# Binding a Helicobacter transglycosylase SLT domain-containing protein

A phenylalanine near the start of a helix marks the binding site on the target, a transglycosylase SLT domain-containing protein from Helicobacter. A 94-residue helical minibinder gathers around its ring and extends to a nearby loop and the target's C-terminal tail.

Target sequence: MRKKITLLCFFCIFVYAKIPQEKLFARCDLPKNFNANQKQIILDSYFYAQKKGFGYMLAAIAWQESCAGEYLINFSDPSAGIFHAHIPLVLKQYTNLKNTAFNRNLMGRFLIQNQDFAMQVALEQLIFWNQKYSGDKQKILKSYNKGTSWISNEKSNALAQKYYQEVFEKIKLLQDFIPNEVKKTQNQQPTIKESQPLKKPKSDFYLLPEP

Starting binder: MSFKDYTPEEVEILDRLLEEIEERAKPIIEEYEEGMSDEELAERFLELARDILRRAEEEGLELPKGMVVFQLMQVGGNISVEIKEEIYRRLKEE

The predicted pose of the binder on its target:
Amino acid sequence: MRKKITLLCFFCIFVYAKIPQEKLFARCDLPKNFNANQKQIILDSYFYAQKKGFGYMLAAIAWQESCAGEYLINFSDPSAGIFHAHIPLVLKQYTNLKNTAFNRNLMGRFLIQNQDFAMQVALEQLIFWNQKYSGDKQKILKSYNKGTSWISNEKSNALAQKYYQEVFEKIKLLQDFIPNEVKKTQNQQPTIKESQPLKKPKSDFYLLPEP
Amino acid sequence: MSFKDYTPEEVEILDRLLEEIEERAKPIIEEYEEGMSDEELAERFLELARDILRRAEEEGLELPKGMVVFQLMQVGGNISVEIKEEIYRRLKEE
């Protein structure tokens, strides 16, 4: 705790020289610091899943996984989109495509460019685990992160538990943030623009170019 | 979506080229983890990417630069997003 306020931050200075720490934390720290696109992604996720009882949970996962749309790819997993859907899983469950390098690239792009599909995949995973665990939110979130490996593997269980705790804390913060943000929207007359394209990621880094 | 722009035979060729990226990038990542600079990593990755893109062109196929970068980055877990985006940016400029 005390060490985090060290202004010189010798360890942070070293890390900053090799890894740009400010960019990783500046917009992901708290929802009040989110830009307009991040706030909209949080609200879209909340309303998409609200009727199924997963509104805050899906919004918290968007924050946890991609910083509400700022970091849309985990290359190592690989996973993509607002909720970092696991690409091999999506290929297996939502398509007849084989898990090949080309098809992983295609699906990753699709997950990034199609927010509604990304929300569908994430919510259906939560519903699946909810049925398996009879509403036990801790187990639901642990399995959202690690499937069933946490049940029999101590390292996987520790990681899944940490994931649950981080998401649980984000849910608590969003339970204050989201109602206040909805009030602001209700006090504004919306400007309706037809045919608005889906929002672009911050990077023009796409898996496949547009034709 | 342009998924239907490729025949199954074209996809097989592109898949083989993309899988070769993983094999050739792995030793570069090992050198990077031993102390190679970010700039040398970028140059080595760009050299690999250029070779794969040229070979796709020789087969008469367009291989998107973003697919090449995505495949490259799957083998290197410790490379920052900023370095990955810089490699893609440089490749696009060519």

All structures and outcomes described here come from computation, and none from experiment. Each variant is made from, and compared with, the template, meaning the best design so far. Mutations are always in the binder.

## The helical face and its surroundings

The first variant has leucine in place of Val11 and phenylalanine in place of Asp15. Both original residues touch target Phe102, and Asp15 also hydrogen-bonds to target Thr100 and the backbone of Ala101 and Phe102. The result is predicted to be a far looser binder than the template. It has no reliable pose, plausibly because phenylalanine cannot form those hydrogen bonds.

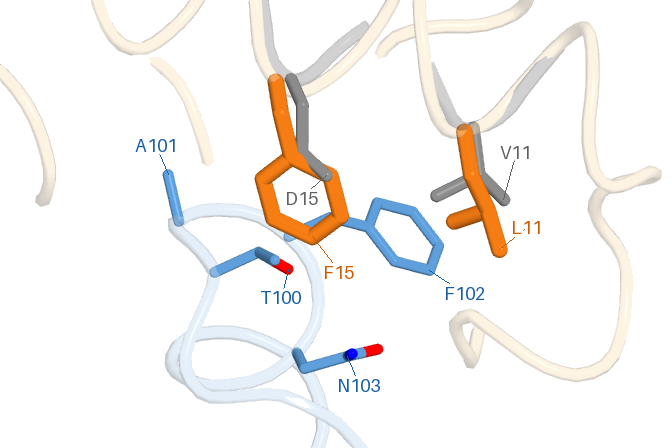
Phenylalanine in place of Asp15 and leucine in place of Val11 are overlaid on the template's pose near target Thr100 and Phe102, with old side chains gray, new ones orange and target residues blue. Throughout, dashed lines are the polar contacts of just the one model drawn; the text follows the consensus of the predictions, so the two can differ.

Next come tryptophan in place of Val11, valine in place of Leu18, phenylalanine in place of Gly66 and tyrosine in place of Lys84. The first two positions meet target Phe102, Gly66 grazes target Asn105 and the tail, and Lys84 rests on target Phe75. We would expect much weaker binding than the template's. The binder's placement is uncertain, and no mutation can be singled out.

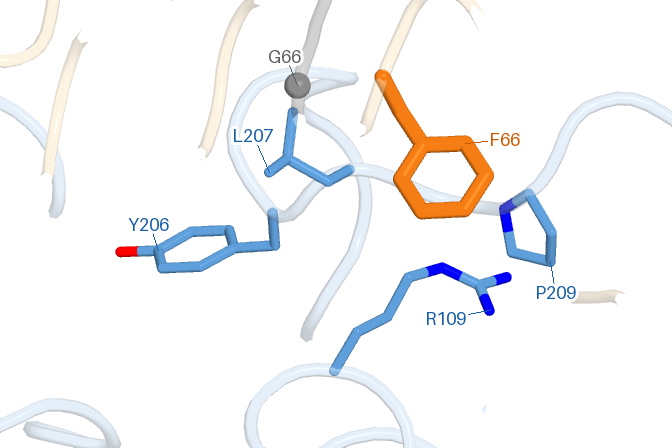
Phenylalanine in place of Gly66 is shown with target Arg109, Tyr206 and Leu207.

Another variant puts isoleucine in place of Phe3, methionine in place of Tyr6, glutamate in place of Lys84 and arginine in place of Lys92. Phe3 contacts target Leu97 and Leu106, while the others meet target Phe102, Phe75 and, through a salt bridge, Asp204, respectively. Together the mutations push predicted binding downward. No dependable structure shows why.

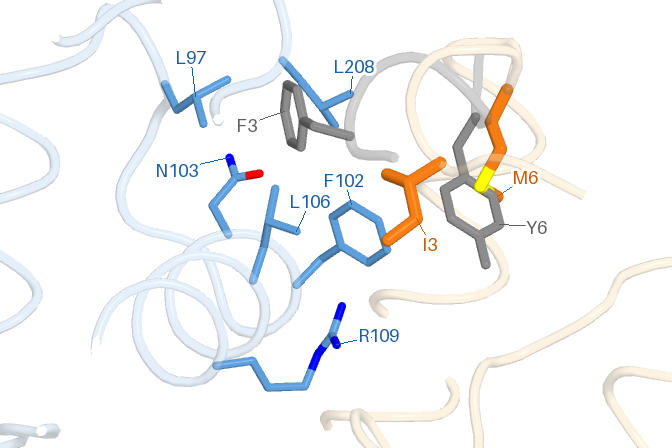
Isoleucine in place of Phe3 and methionine in place of Tyr6 appear with target Leu97, Phe102 and Leu106.

Binder Leu18 lies against target Ala101 and Phe102, while binder Met67 touches target Phe102, Asn105 and Leu208. If we introduce glutamine in place of Leu18 and tyrosine in place of Met67, modelled binding becomes far looser. The new contacts are unresolved, though a polar amide may suit leucine's hydrophobic niche poorly.

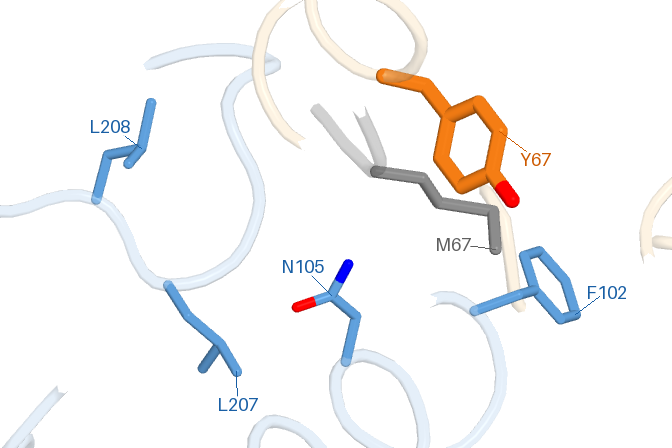
Tyrosine in place of Met67 is drawn with target Phe102, Asn105 and Leu208.

## Between the helix and the loop

Glutamine in place of Leu18 now accompanies leucine in place of Phe70, whose ring contacts target Ile73, Phe75, Pro78, Asn105 and Leu207. The predicted effect on target engagement is a large reduction. No clear pose emerges, and altering either hydrophobic contact could be responsible.

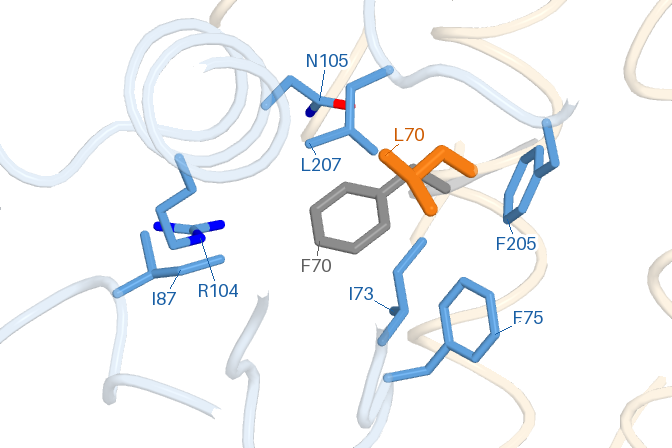
Leucine in place of Phe70 is overlaid on the template's pose near target Ile73, Phe75 and Asn105.

The same two contacts change with histidine in place of both Leu18 and Phe70. The modelled complex holds together less tightly than the template's. Its geometry is uncertain, but histidine's flat ring may preserve some packing, which would account for a milder loss than in the preceding variant.

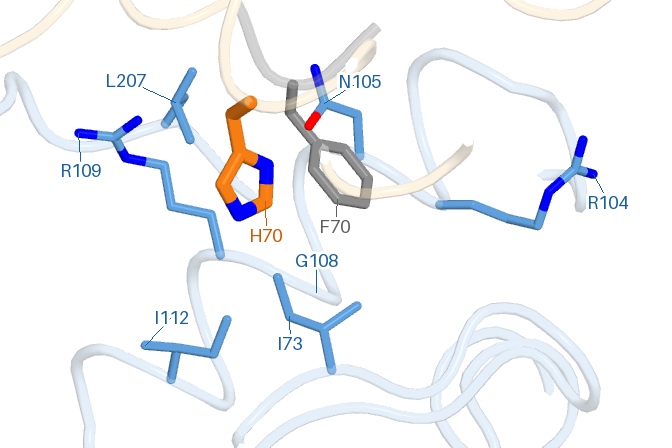
Histidine in place of Phe70 appears with target Ile73, Arg104 and Asn105.

## The helix tip and the rim

Tyrosine in place of Ser2, which has no lasting target contact, is paired with valine in place of the hydrogen-bonding Asp15. This binder is predicted to be much looser than the template. It cannot be placed reliably, perhaps because valine offers nothing to the backbone amides at the tip of the target helix.

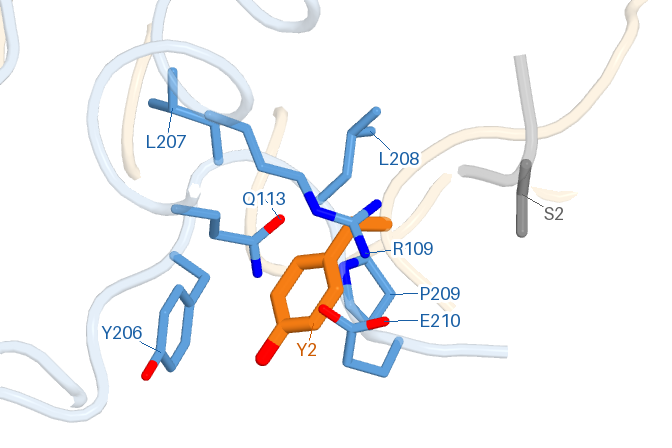
Tyrosine in place of Ser2 is overlaid on the template's pose near target Arg109, Gln113 and Pro209.

The next variant carries tyrosine in place of Phe3, the partner of target Leu97 and Leu106, and tryptophan in place of Gln71, which only brushes target Ala101 and Arg104. We would expect weaker binding than the template's. Without a trustworthy pose, the effects of the hydroxyl and the bulky indole remain unclear.

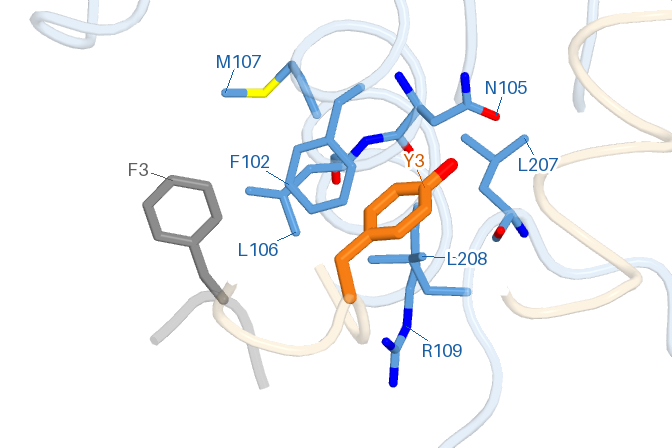
Tyrosine in place of Phe3 is overlaid on the template's pose near target Phe102, Leu106 and Met107.

Valine in place of Asp15 returns, now with glutamine in place of Glu82, which has no regular partner on the target. The pair drives predicted binding sharply downward, with no settled pose. Valine has now fared alike beside two different mutations outside the contact surface, which points to the loss of aspartate as the cause.

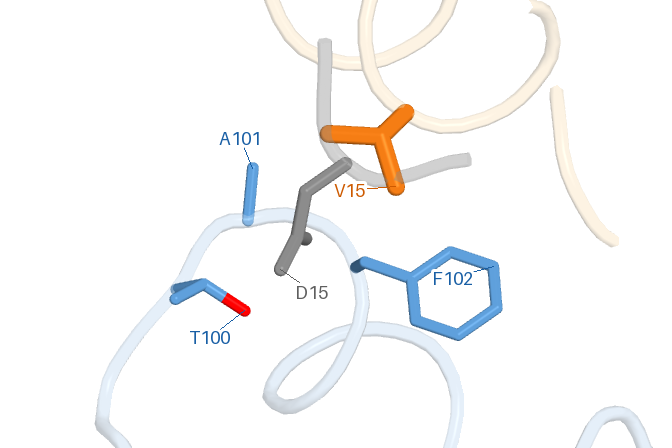
Valine in place of Asp15 is shown with target Thr100, Ala101 and Phe102.

A broader variant has asparagine in place of Asp15, threonine in place of Leu18, glutamine in place of Gly66 and tyrosine in place of Phe70, at positions facing the target's helix tip, tail and loop. If we introduce all four, computed binding is far looser. The contacts cannot be assigned, so the idea that position 15 needs its charge remains a conjecture.

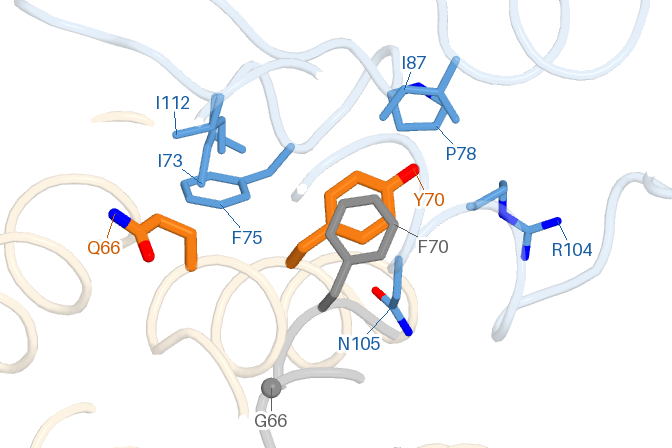
Tyrosine in place of Phe70 and glutamine in place of Gly66 appear with target Ile73, Phe75 and Asn105.

Valine in place of Leu18, beside target Ala101 and Phe102, is combined with tyrosine in place of Gly66, which skims target Asn105, Tyr206 and Leu207. Predicted engagement is greatly reduced relative to the template. No convincing arrangement is found; valine may be too short, or tyrosine too large for glycine's space.

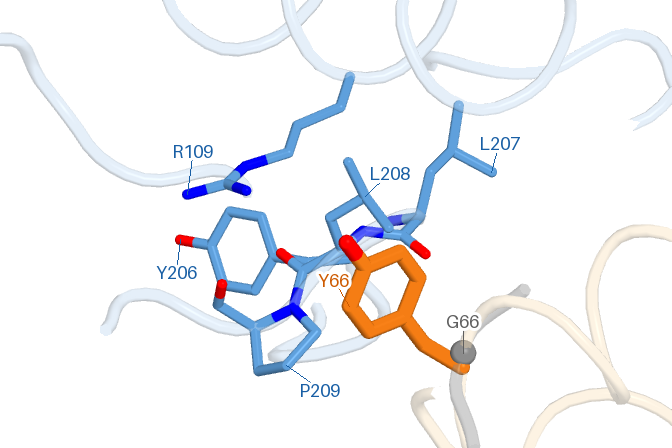
Tyrosine in place of Gly66 is overlaid on the template's pose near target Arg109, Tyr206 and Leu207.

## Around the target's phenylalanines

Phenylalanine is next put in place of both Met67 and Met73. Met67 touches target Phe102, Asn105 and Leu208 and shares a backbone hydrogen bond with target Leu207, while Met73 touches target Phe75. The modelled complex binds far more tightly, and this variant becomes the template.

In a shifted pose, binder Phe67 meets target Phe102, Asn105, Leu106 and Arg109, giving up the backbone bond, and binder Phe73 spans target Phe75 and Phe205. Binder Gln71 gains a hydrogen bond to target Asn105, while binder Gln74 leaves target Pro78. Rigid rings probably fit these aromatic surfaces better than flexible methionines, although neither mutation is tested alone.

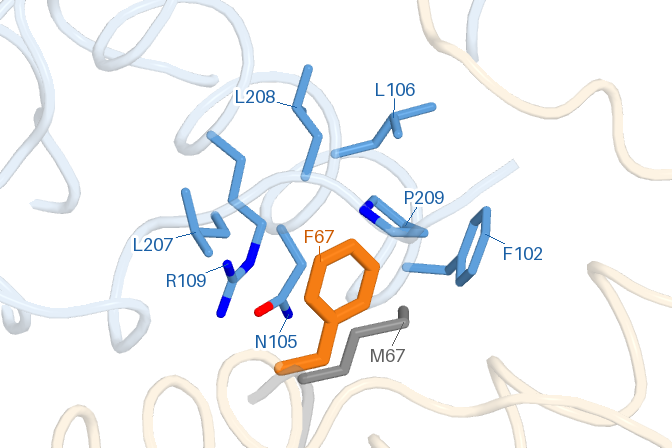
Phenylalanine in place of Met67 is drawn with target Phe102, Asn105, Leu106 and Arg109.

This template receives aspartate in place of Lys4, alanine in place of Val11, valine in place of Ile83 and methionine in place of Lys92. Only Val11, on target Phe102, and Lys92, paired with target Asp204, make persistent contacts beforehand. The result is predicted to be a tighter binder, and all four mutations are carried forward. The pose shifts, Ala11 still touches target Phe102, and the other three make no stable contact. The salt bridge thus seems dispensable, but the contacts do not explain the gain.

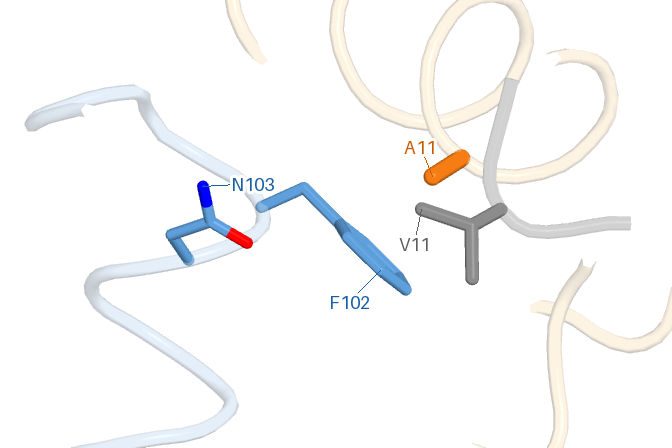
Alanine in place of Val11 appears with target Phe102 and Asn103.

The following variant has tyrosine in place of Phe3, valine in place of Asp15, proline in place of Phe70 and methionine in place of Tyr88. The original residues cover, respectively, the target's Leu106 patch, helix tip, Phe75 loop, and tail at Asp204 and Phe205. We would expect binding much weaker than the template's. No pose is credible; besides the lost aspartate, proline may distort the binder's third helix.

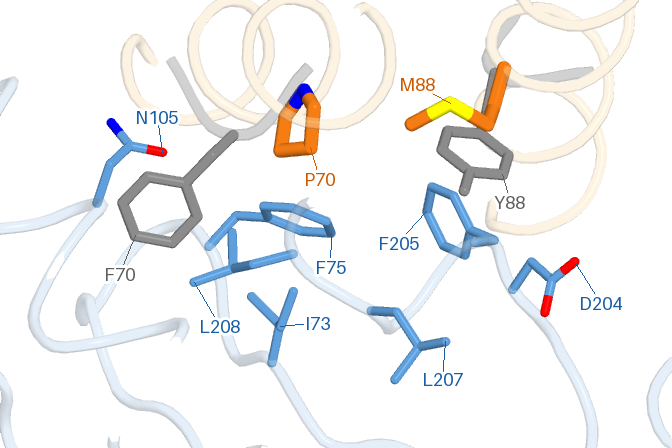
Proline in place of Phe70 and methionine in place of Tyr88 are overlaid on the template's pose near target Phe75, Asp204 and Phe205.

Leucine in place of Val69 is paired with methionine in place of Gln74. Val69 lightly touches target Phe75, and in the current template Gln74 lies against target Phe75 and Pro78. The mutations push predicted binding downward. As the pose shifts, Leu69 grazes target Leu208 and Met74 keeps only target Pro78, so poorer coverage of target Phe75 may be the cost.

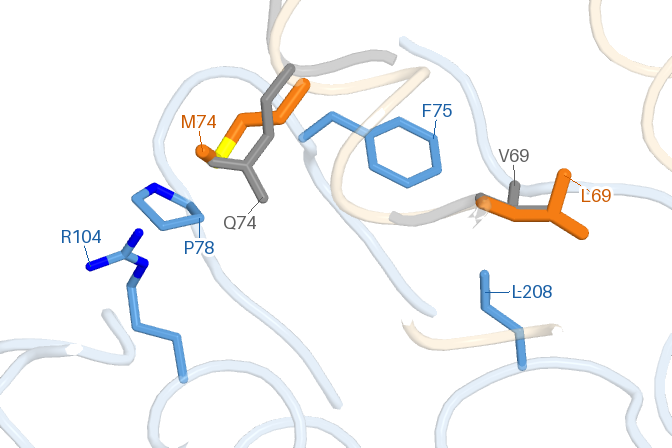
Methionine in place of Gln74 and leucine in place of Val69 appear with target Phe75, Pro78 and Leu208, the template overlaid on the variant's pose.

Binder Pro64 has no consistent contact at this stage, whereas binder Phe70 reaches target Ile73, Phe75, Pro78, Ile87, Asn105 and Leu208. If we introduce tyrosine in place of Pro64 and isoleucine in place of Phe70, predicted binding is far looser. The binder sits differently, with Tyr64 touching target Arg109 and Ile112 and making a backbone hydrogen bond to target Asn105. Ile70 retains only target Ile73 and Phe75, suggesting that it cannot fill the ring's space.

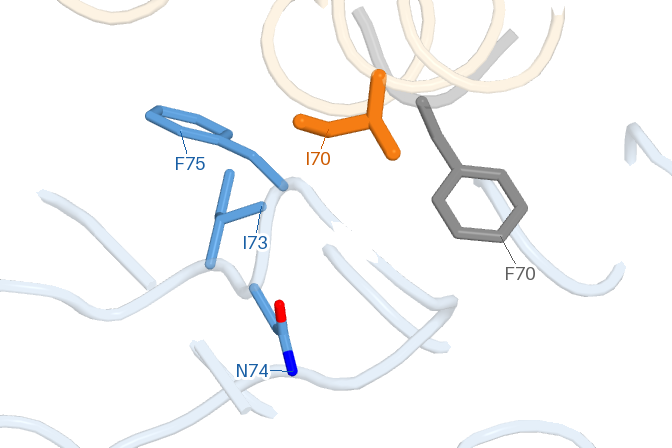
Isoleucine in place of Phe70 appears with target Ile73, Asn74 and Phe75, the template overlaid on the variant's pose.

## The interface as a whole

The best design carries Asp4, Ala11, Phe67, Phe73, Val83 and Met92, and is predicted to bind far better than the starting binder, through a confidently modelled interface.

Final binder: MSFDDYTPEEAEILDRLLEEIEERAKPIIEEYEEGMSDEELAERFLELARDILRRAEEEGLELPKGFVVFQLFQVGGNISVEVKEEIYRRLMEE

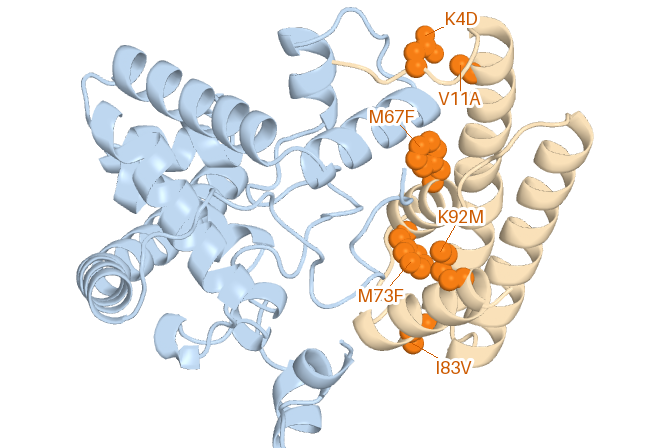
The whole final complex shows the target in pale blue and the binder in pale orange, with side chains that differ from the start as orange spheres.

The predictions favor a binder that surrounds target Phe102 with nonpolar surface, here from Tyr6, Ala11, Leu14, Leu18 and Phe67, and keeps aspartate at position 15 to bond with the helix tip. They favor phenylalanine at binder positions 67 and 73, taken together, and at 70, between the target's loop and helix. At the edges, binder Phe3 covers the hydrophobic patch around target Leu106, and binder Tyr88 meets target Phe205, with no apparent need for a salt bridge from position 92.

The clearest change to avoid is replacing Asp15. Smaller or polar residues at binder position 18, bulk at 66, and substitutes for Phe3 or Phe70 also accompany weaker predicted binding, although each appears only alongside other mutations.